Seventeen Rounds on a HigA2-Like Helix-Turn-Helix DomainThat title gives away the number of rounds, so please discard it. The document starts below.

Notebook: An Antibody Fv Against a HigA2-Like Helix-Turn-Helix Domain

The target was the HigA2-like helix-turn-helix domain-containing protein from Nocardia.

Target sequence: MSALDLKVRLQFATAIWDRISELELSGVEAAARLGCGSTEITRIKQQKVEGFSVSKLCEWAEKLRLDVDVVFTGPSTDAHAERRHA

Starting antibody Fv, heavy chain (H:) and light chain (L:), each numbered sequentially from its first residue: VH: EVQLVQSGAEVKKPGDSLKISCKGSGYDVTKHFIGWVRQKPGKGLEWMGIIYPGNSNTRYSPSSLGQVSISVDKSISTAYLQWSSLKASDTAMYYCARPKGNDPRRLYRSPLKYWGQGTLVTVSS VL: QSVLTQPPSVSAAPGQKVTISCSGSNSNIGSNDVSWYQQLPETAPKLLIYENKYRPSGIPDRFSGSKSGTSATLGITGLQTGDEADYYCGTGDSSLKAMVFGTGTKVTVL

Modelled complex:
Amino acid sequence: MSALDLKVRLQFATAIWDRISELELSGVEAAARLGCGSTEITRIKQQKVEGFSVSKLCEWAEKLRLDVDVVFTGPSTDAHAERRHA
Amino acid sequence: EVQLVQSGAEVKKPGDSLKISCKGSGYDVTKHFIGWVRQKPGKGLEWMGIIYPGNSNTRYSPSSLGQVSISVDKSISTAYLQWSSLKASDTAMYYCARPKGNDPRRLYRSPLKYWGQGTLVTVSS
Amino acid sequence: QSVLTQPPSVSAAPGQKVTISCSGSNSNIGSNDVSWYQQLPETAPKLLIYENKYRPSGIPDRFSGSKSGTSATLGITGLQTGDEADYYCGTGDSSLKAMVFGTGTKVTVL
Repeated sequence: MSALDLKVRLQFATAIWDRISELELSGVEAAARLGCGSTEITRIKQQKVEGFSVSKLCEWAEKLRLDVDVVFTGPSTDAHAERRHA
Repeated sequence: EVQLVQSGAEVKKPGDSLKISCKGSGYDVTKHFIGWVRQKPGKGLEWMGIIYPGNSNTRYSPSSLGQVSISVDKSISTAYLQWSSLKASDTAMYYCARPKGNDPRRLYRSPLKYWGQGTLVTVSS
Repeated sequence: QSVLTQPPSVSAAPGQKVTISCSGSNSNIGSNDVSWYQQLPETAPKLLIYENKYRPSGIPDRFSGSKSGTSATLGITGLQTGDEADYYCGTGDSSLKAMVFGTGTKVTVL
């Protein structure tokens, strides 16, 4: 699993857990809404994301009505001290 | 356990002032809206308004605006519904209700999960 | 309160199914989630369905909800005498910037 893949999964898990809390869903209610078991809800809370594909996390985000945009911030940071002098 | 406990029944005359209360417990009062719903005798439910105690953001129904005041004292976890001059048409059961969830952007759009037991207000001469 | 219209009453025998309609408009049901409330005699309302179709913990699965266009429907299967109550739909209305409730439906078990 790439570092980017892991980063994406962790961001989704955080947003999903925050949304579950915001909607005041119990573990049972959240599991039912996502079509998963309570074990998966616990793993989301604990940021144990190795067992979840990005595709599955996207599906869950949609079921929770998260509004997700993907943004590319350009080349790696620290690049281009010359942009500061342009 | 989330609980909403309301003040007791009131018998009043037209022109009287009145302030009824709703005390919340079992949750962080500053993170959840609290609203008021009335039910006139033999009639349905009517949403009156809602307040977010964290910043006092308040919304009234068109029929309640200018007719009642909704307020909160967050130091004692208590919401209030207040009239300066009651009318006979104010005779109703009054419920406080708290929405499911804690999104401050939802205002009037969240379902009402928790309900007080009601306060019967009777206004007659 | 005439913003959301419900039939005044429905009835059926024990064990049967009833459905309760809730008719609104684009500014309410058409653009906002629907909730349903049960009010047993002389009690406070109780949330039965939220976000069109989900049940809070403790609500049996014989209660169901759906939404299509500007209308919503509550279904009750396996009707029991304990289901005799008034039922209200509720939703936000984006034009009024307020919550609105339906006119209410009395369910009678024959």

The structures and the binding outcomes below were all computed; none was measured.

The first round made the mutation H:Arg98Tyr, in the third heavy-chain CDR loop (CDR-H3). It was predicted to weaken binding, and the starting sequence stayed the parent sequence. H:Arg98 had formed a salt bridge with the target's Glu24, which sits in a loop. With tyrosine there, the model settled on no dependable pose, so no replacement contact could be read. A likely reason is charge: tyrosine is neutral and cannot pair with a glutamate as arginine does.

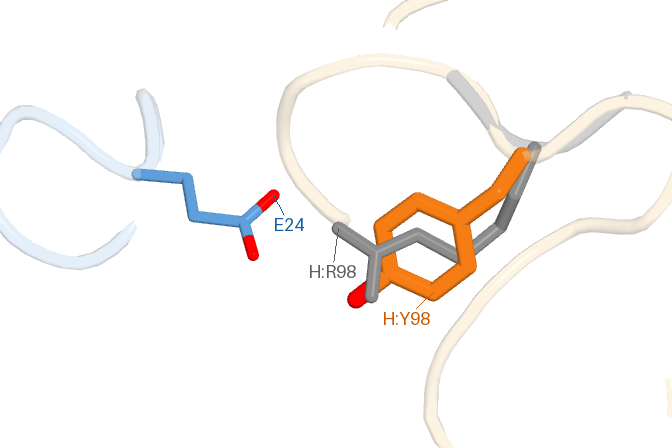
H:Arg98Tyr beside the target's Glu24, with the variant laid onto the earlier design's pose; old side chain gray, new one orange, target blue. The close-ups each come from a single predicted structure, whose polar contacts are dashed; the discussion ignores those that don't recur across predictions.

The second round made H:Arg98His at the same position. It too was predicted to impair binding, and the parent sequence was unchanged. The salt bridge to the target's Glu24 was again at stake, and again the model gave no pose firm enough to show what took its place. Histidine is shorter than arginine and mostly uncharged at neutral pH, which probably made it a poor partner for this glutamate.

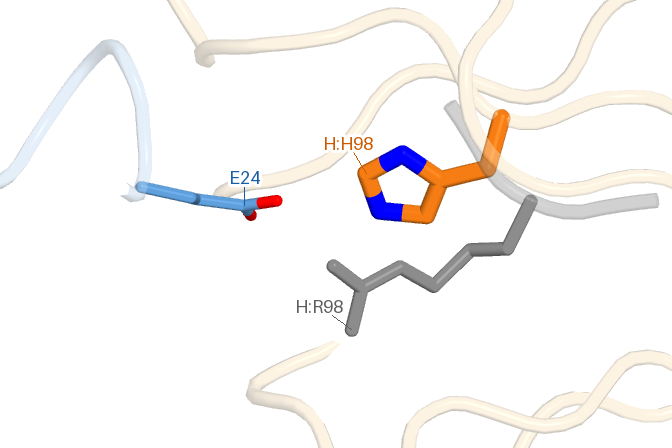
H:Arg98His beside the target's Glu24.

The third round made H:Asn102Arg, also in CDR-H3. It was predicted to improve binding, and it was carried forward into the parent sequence. H:Asn102 had met the target's helical Glu22 through a hydrogen bond between the two backbones. That bond survived, while the arginine side chain added a hydrogen bond to the backbone of the target's Ser21 and lay against Glu22. Nearby, H:Asp103 gained a salt bridge with the target's Arg19. The gain plausibly came from the larger side chain, which covered more of the helix than asparagine could.

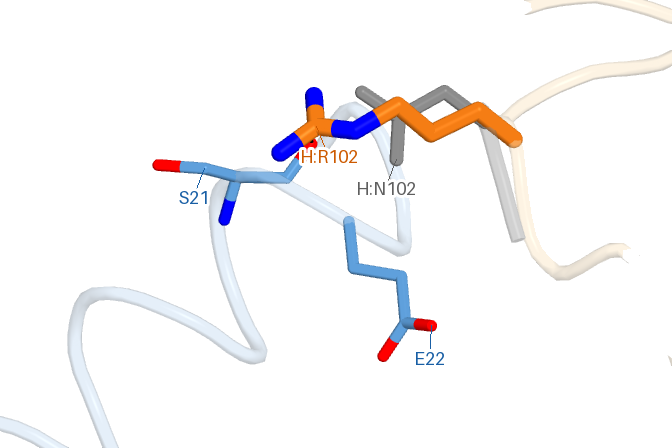
H:Asn102Arg beside the target's Ser21 and Glu22.

The fourth round made L:Tyr54Trp, in the second light-chain CDR loop (CDR-L2). It was predicted to strengthen binding and joined the parent sequence. L:Tyr54 had rested against the target's Arg33, on a helix. Tryptophan kept that contact and also reached the target's Ala32. Its broader aromatic surface, suited to lying over both a small nonpolar residue and the arginine's side chain, probably explains the gain.

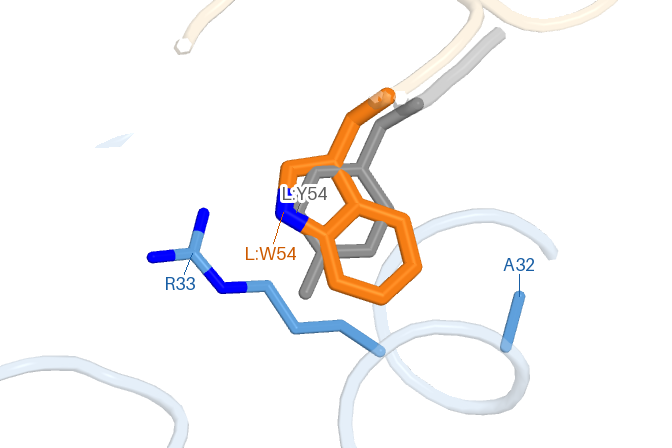
L:Tyr54Trp beside the target's Ala32 and Arg33.

The fifth round made L:Trp54Arg at that same position. A large loss of binding was predicted, and the parent sequence kept its tryptophan. The contacts with the target's Ala32 and Arg33 could no longer be confirmed, because the modelled complex had no trustworthy pose. Arginine lacks the broad aromatic face of tryptophan, and it would also have brought a positive charge toward the target's own Arg33; together these probably made it a poor fit.

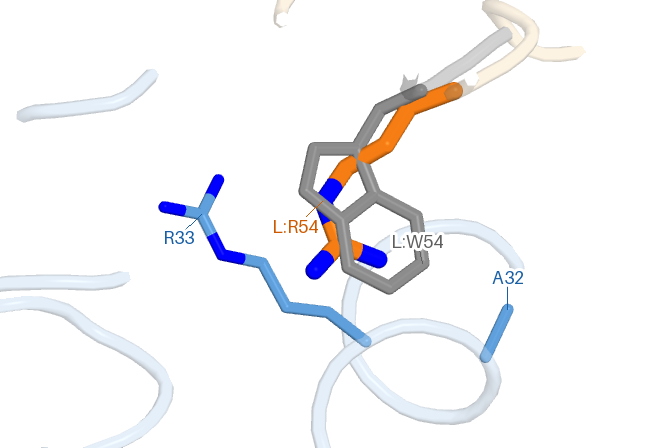
L:Trp54Arg beside the target's Ala32 and Arg33.

The sixth round made H:Arg98Leu, now on a parent sequence carrying H:Arg102 and L:Trp54. It was predicted to weaken binding greatly and was not kept. The salt bridge with the target's Glu24 was the contact at risk, and the model offered no reliable arrangement in its place. Leucine is nonpolar and uncharged, so it presumably could not satisfy the acidic side chain facing it.

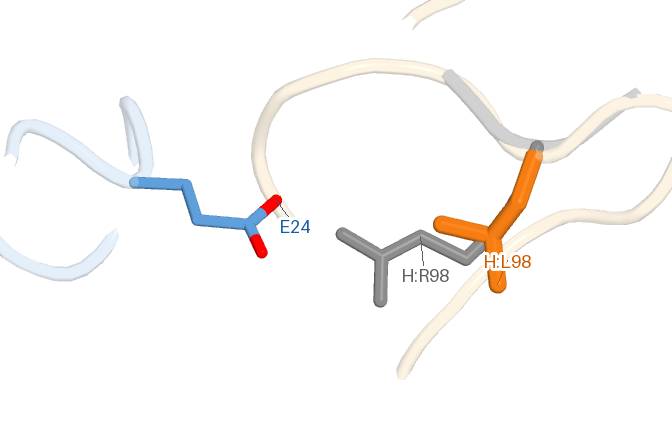
H:Arg98Leu beside the target's Glu24, with the variant laid onto the earlier design's pose.

The seventh round made H:Arg98His, the mutation of the second round, on the updated parent sequence. A large predicted loss followed, and arginine stayed. The earlier test on the starting sequence had also given a loss, though a less severe one. Once more the salt bridge with the target's Glu24 had no confirmed substitute, consistent with histidine being too short and too weakly charged for the role.

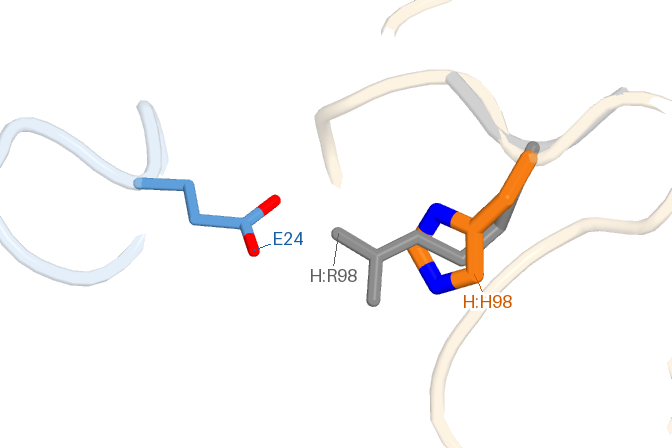
H:Arg98His beside the target's Glu24, with the variant laid onto the earlier design's pose.

The eighth round made H:Gly101Phe, in the middle of CDR-H3. It was predicted to impair binding severely, and the parent sequence kept glycine. H:Gly101 had used its backbone to hydrogen-bond with the target's Glu24. The phenylalanine variant had no well-defined pose, so that bond could not be traced. Glycine has no side chain, and a bulky ring probably had too little room this close to the target.

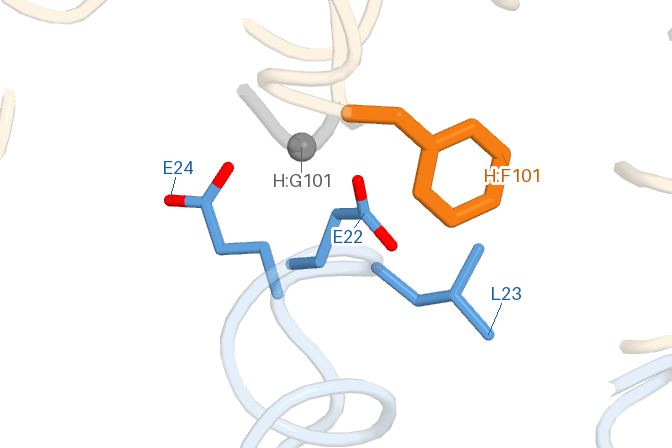
H:Gly101Phe beside the target's Glu22, Leu23 and Glu24, with the variant laid onto the earlier design's pose.

The ninth round made H:Asp103His, one step beyond the H:Arg102 gained earlier. A large loss was predicted, and aspartate stayed. H:Asp103 had lain against the target's Glu22, where two negative charges came close; histidine kept the contact without that clash. An awkward closeness between H:Arg105 and the target's Arg19 also disappeared. Both changes look favorable on paper, so the contacts did not explain the loss.

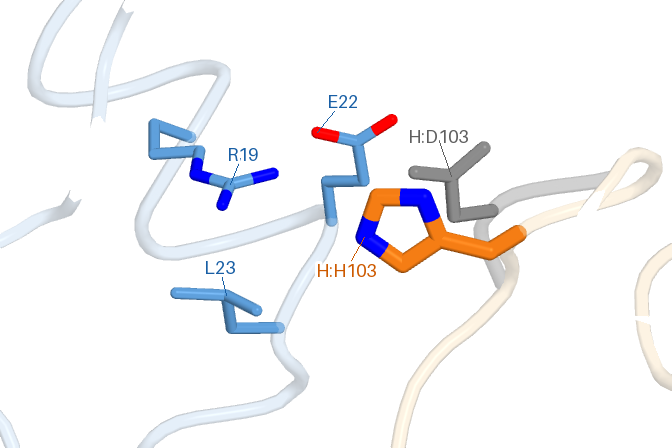
H:Asp103His beside the target's Arg19, Glu22 and Leu23.

The tenth round made L:Tyr50Phe, at a framework position next to CDR-L2. It was predicted to weaken binding, and the parent sequence was unchanged. Both the tyrosine and the phenylalanine rested against the target's Leu25, a loop residue. The two side chains differ only by a hydroxyl group, so its removal presumably mattered, but the listed contacts did not show what it had been doing.

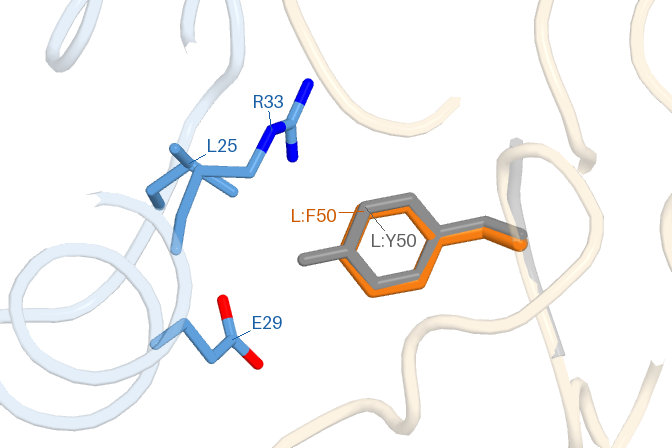
L:Tyr50Phe beside the target's Leu25, Glu29 and Arg33.

The eleventh round made H:Lys100His, in CDR-H3. It was predicted to weaken binding greatly, and lysine remained. The side chain of H:Lys100 had done two jobs: a hydrogen bond to the backbone of the target's Glu24 and a salt bridge with Glu29 on the neighboring helix. Neither could be confirmed for histidine, whose pose was unreliable. Lysine's longer reach and steady positive charge probably suited this acidic spot better.

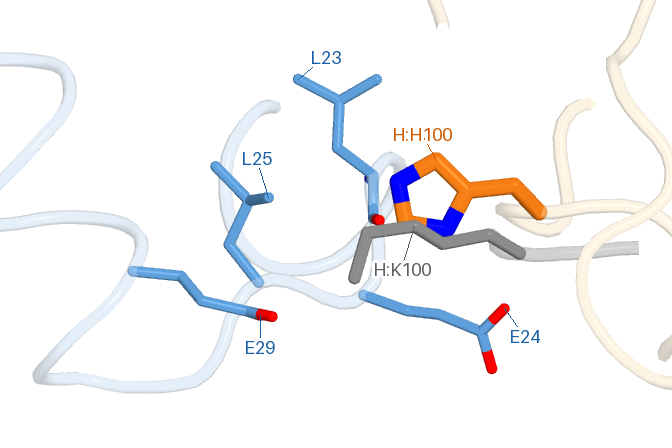
H:Lys100His beside the target's Leu23, Glu24, Leu25 and Glu29.

The twelfth round made L:Ser57Asp, in CDR-L2. It was predicted to improve binding and entered the parent sequence. L:Ser57 had hydrogen-bonded to the target's Ser26 and Glu29, and its backbone had made a further bond to Glu29. Aspartate kept the bond to Ser26 and the backbone bond, but lost the side-chain bond to Glu29 and set a negative charge near that glutamate. On contacts alone this looks like a poorer arrangement, so the source of the gain stayed unclear.

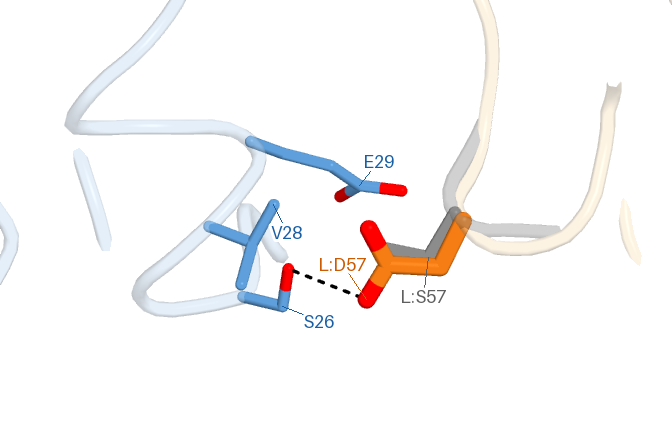
L:Ser57Asp beside the target's Ser26, Val28 and Glu29.

The thirteenth round made H:Pro104Arg, in CDR-H3. A gain in binding was predicted, and the mutation was carried forward. Neither the proline nor the arginine made a lasting contact with the target, so the contacts gave no direct explanation. Proline restricts a backbone more than arginine does, so a change in the loop itself is possible, but that is only a guess.

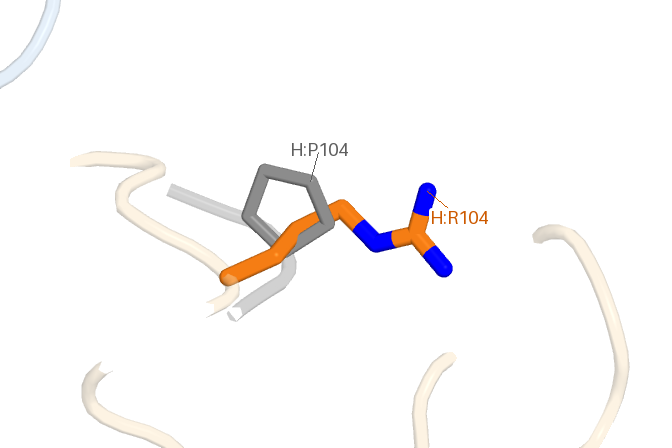
H:Pro104Arg, with no target residue close enough to be drawn.

The fourteenth round made H:Ser110Gly, farther along CDR-H3. Predicted binding was essentially unchanged, and the parent sequence kept serine. Neither residue touched the target in a lasting way. The salt bridge between H:Arg105 and the target's Glu22 was missing from the variant's model, yet the overall prediction hardly moved. The contacts did not show what made up for it.

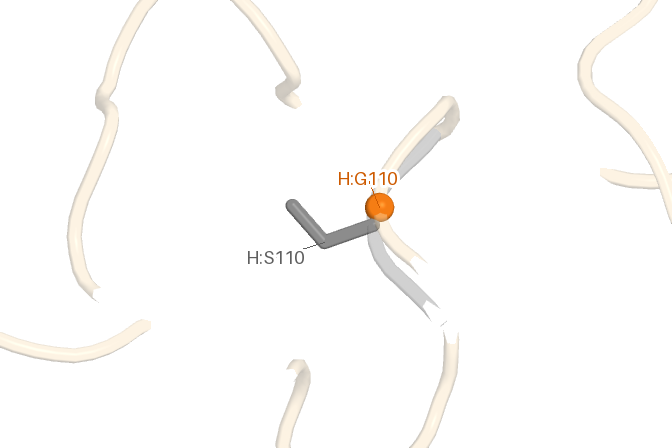
H:Ser110Gly, with no target residue close enough to be drawn.

The fifteenth round made L:Glu51Ser, in CDR-L2. It was predicted to impair binding severely, and glutamate stayed. L:Glu51 had formed salt bridges with two target arginines, Arg33 on a helix and Arg65 in a loop. The serine variant gave no pose clear enough to read. Serine is short and neutral, so it probably could not hold either arginine as glutamate had.

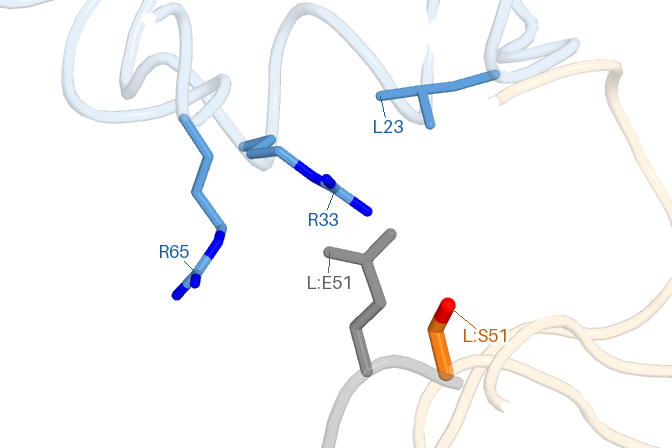
L:Glu51Ser beside the target's Leu23, Arg33 and Arg65.

The sixteenth round made H:Arg102Tyr, at the position changed in the third round. Predicted binding stayed about level, and the parent sequence kept arginine. The backbone hydrogen bond with the target's Glu22 persisted, and tyrosine lay against both Ser21 and Glu22, where arginine had lain against Glu22. Both are large side chains able to cover this stretch of helix, which may be why they came out even.

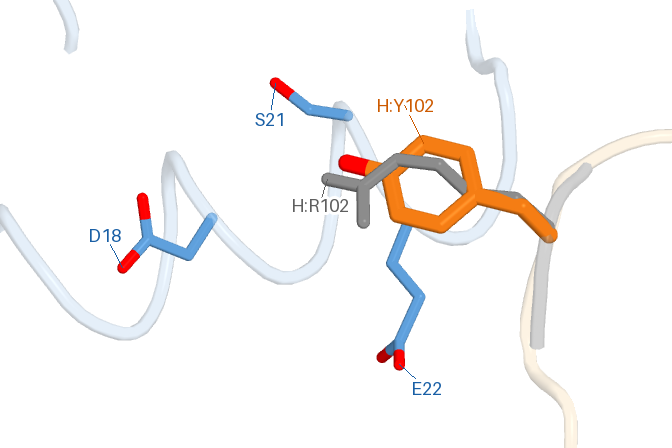
H:Arg102Tyr beside the target's Asp18, Ser21 and Glu22.

The seventeenth round made L:Trp54Gln, in CDR-L2. A large loss was predicted, and tryptophan stayed. Glutamine still touched the target's Arg33 but no longer reached Ala32. Elsewhere, a hydrogen bond between H:Tyr114 and the target's Glu24 was lost. Glutamine is smaller, polar and not aromatic, so it probably could not replace tryptophan's broad surface.

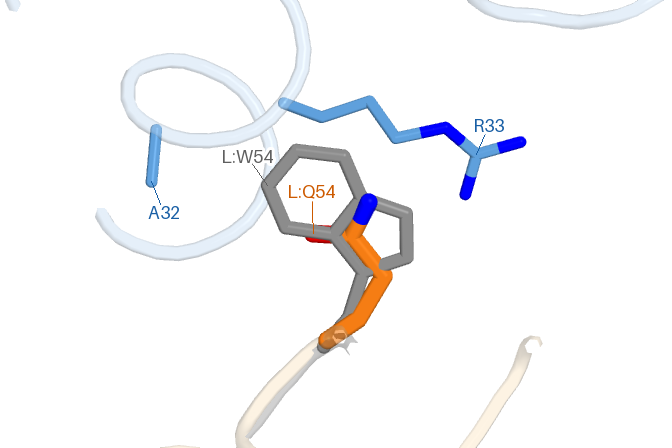
L:Trp54Gln beside the target's Ala32 and Arg33.

The best design overall was therefore the parent sequence as it stood after the thirteenth round, with H:Asn102Arg + H:Pro104Arg + L:Tyr54Trp + L:Ser57Asp. It was predicted to bind far better than the starting sequence.

Final antibody Fv, heavy chain then light chain: VH: EVQLVQSGAEVKKPGDSLKISCKGSGYDVTKHFIGWVRQKPGKGLEWMGIIYPGNSNTRYSPSSLGQVSISVDKSISTAYLQWSSLKASDTAMYYCARPKGRDRRRLYRSPLKYWGQGTLVTVSS VL: QSVLTQPPSVSAAPGQKVTISCSGSNSNIGSNDVSWYQQLPETAPKLLIYENKWRPDGIPDRFSGSKSGTSATLGITGLQTGDEADYYCGTGDSSLKAMVFGTGTKVTVL

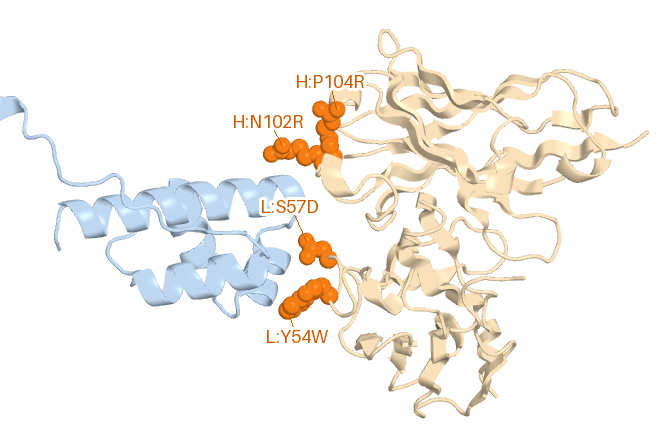
The whole final complex, target pale blue and binder pale orange, with the side chains that differ from the start as orange spheres.

Taken together, the predictions favored a binder that matched charges on this target and laid broad side chains on its helices. In CDR-H3, H:Arg98 was best left as arginine, facing the target's Glu24: tyrosine, histidine and leucine were all predicted to be worse. H:Lys100 served Glu24 and Glu29, and histidine was a poor substitute. H:Gly101 favored staying small, judging by phenylalanine alone. Position H:102 favored a large side chain over asparagine, with arginine and tyrosine about equal. H:Asp103 was better than histidine, and H:Arg104 better than proline, for reasons the contacts left open. H:Ser110 tolerated glycine.

On the light chain, L:Glu51 favored keeping its negative charge for the target's Arg33 and Arg65. L:54 favored a broad aromatic, tryptophan above tyrosine, with arginine and glutamine to be avoided. L:Tyr50 favored keeping its hydroxyl, and L:57 favored aspartate over serine, though neither preference was explained by the contacts. L:Asp33, H:Arg105 and H:Tyr114 also made polar contacts in the final model, but they were never mutated, so their importance remained untested.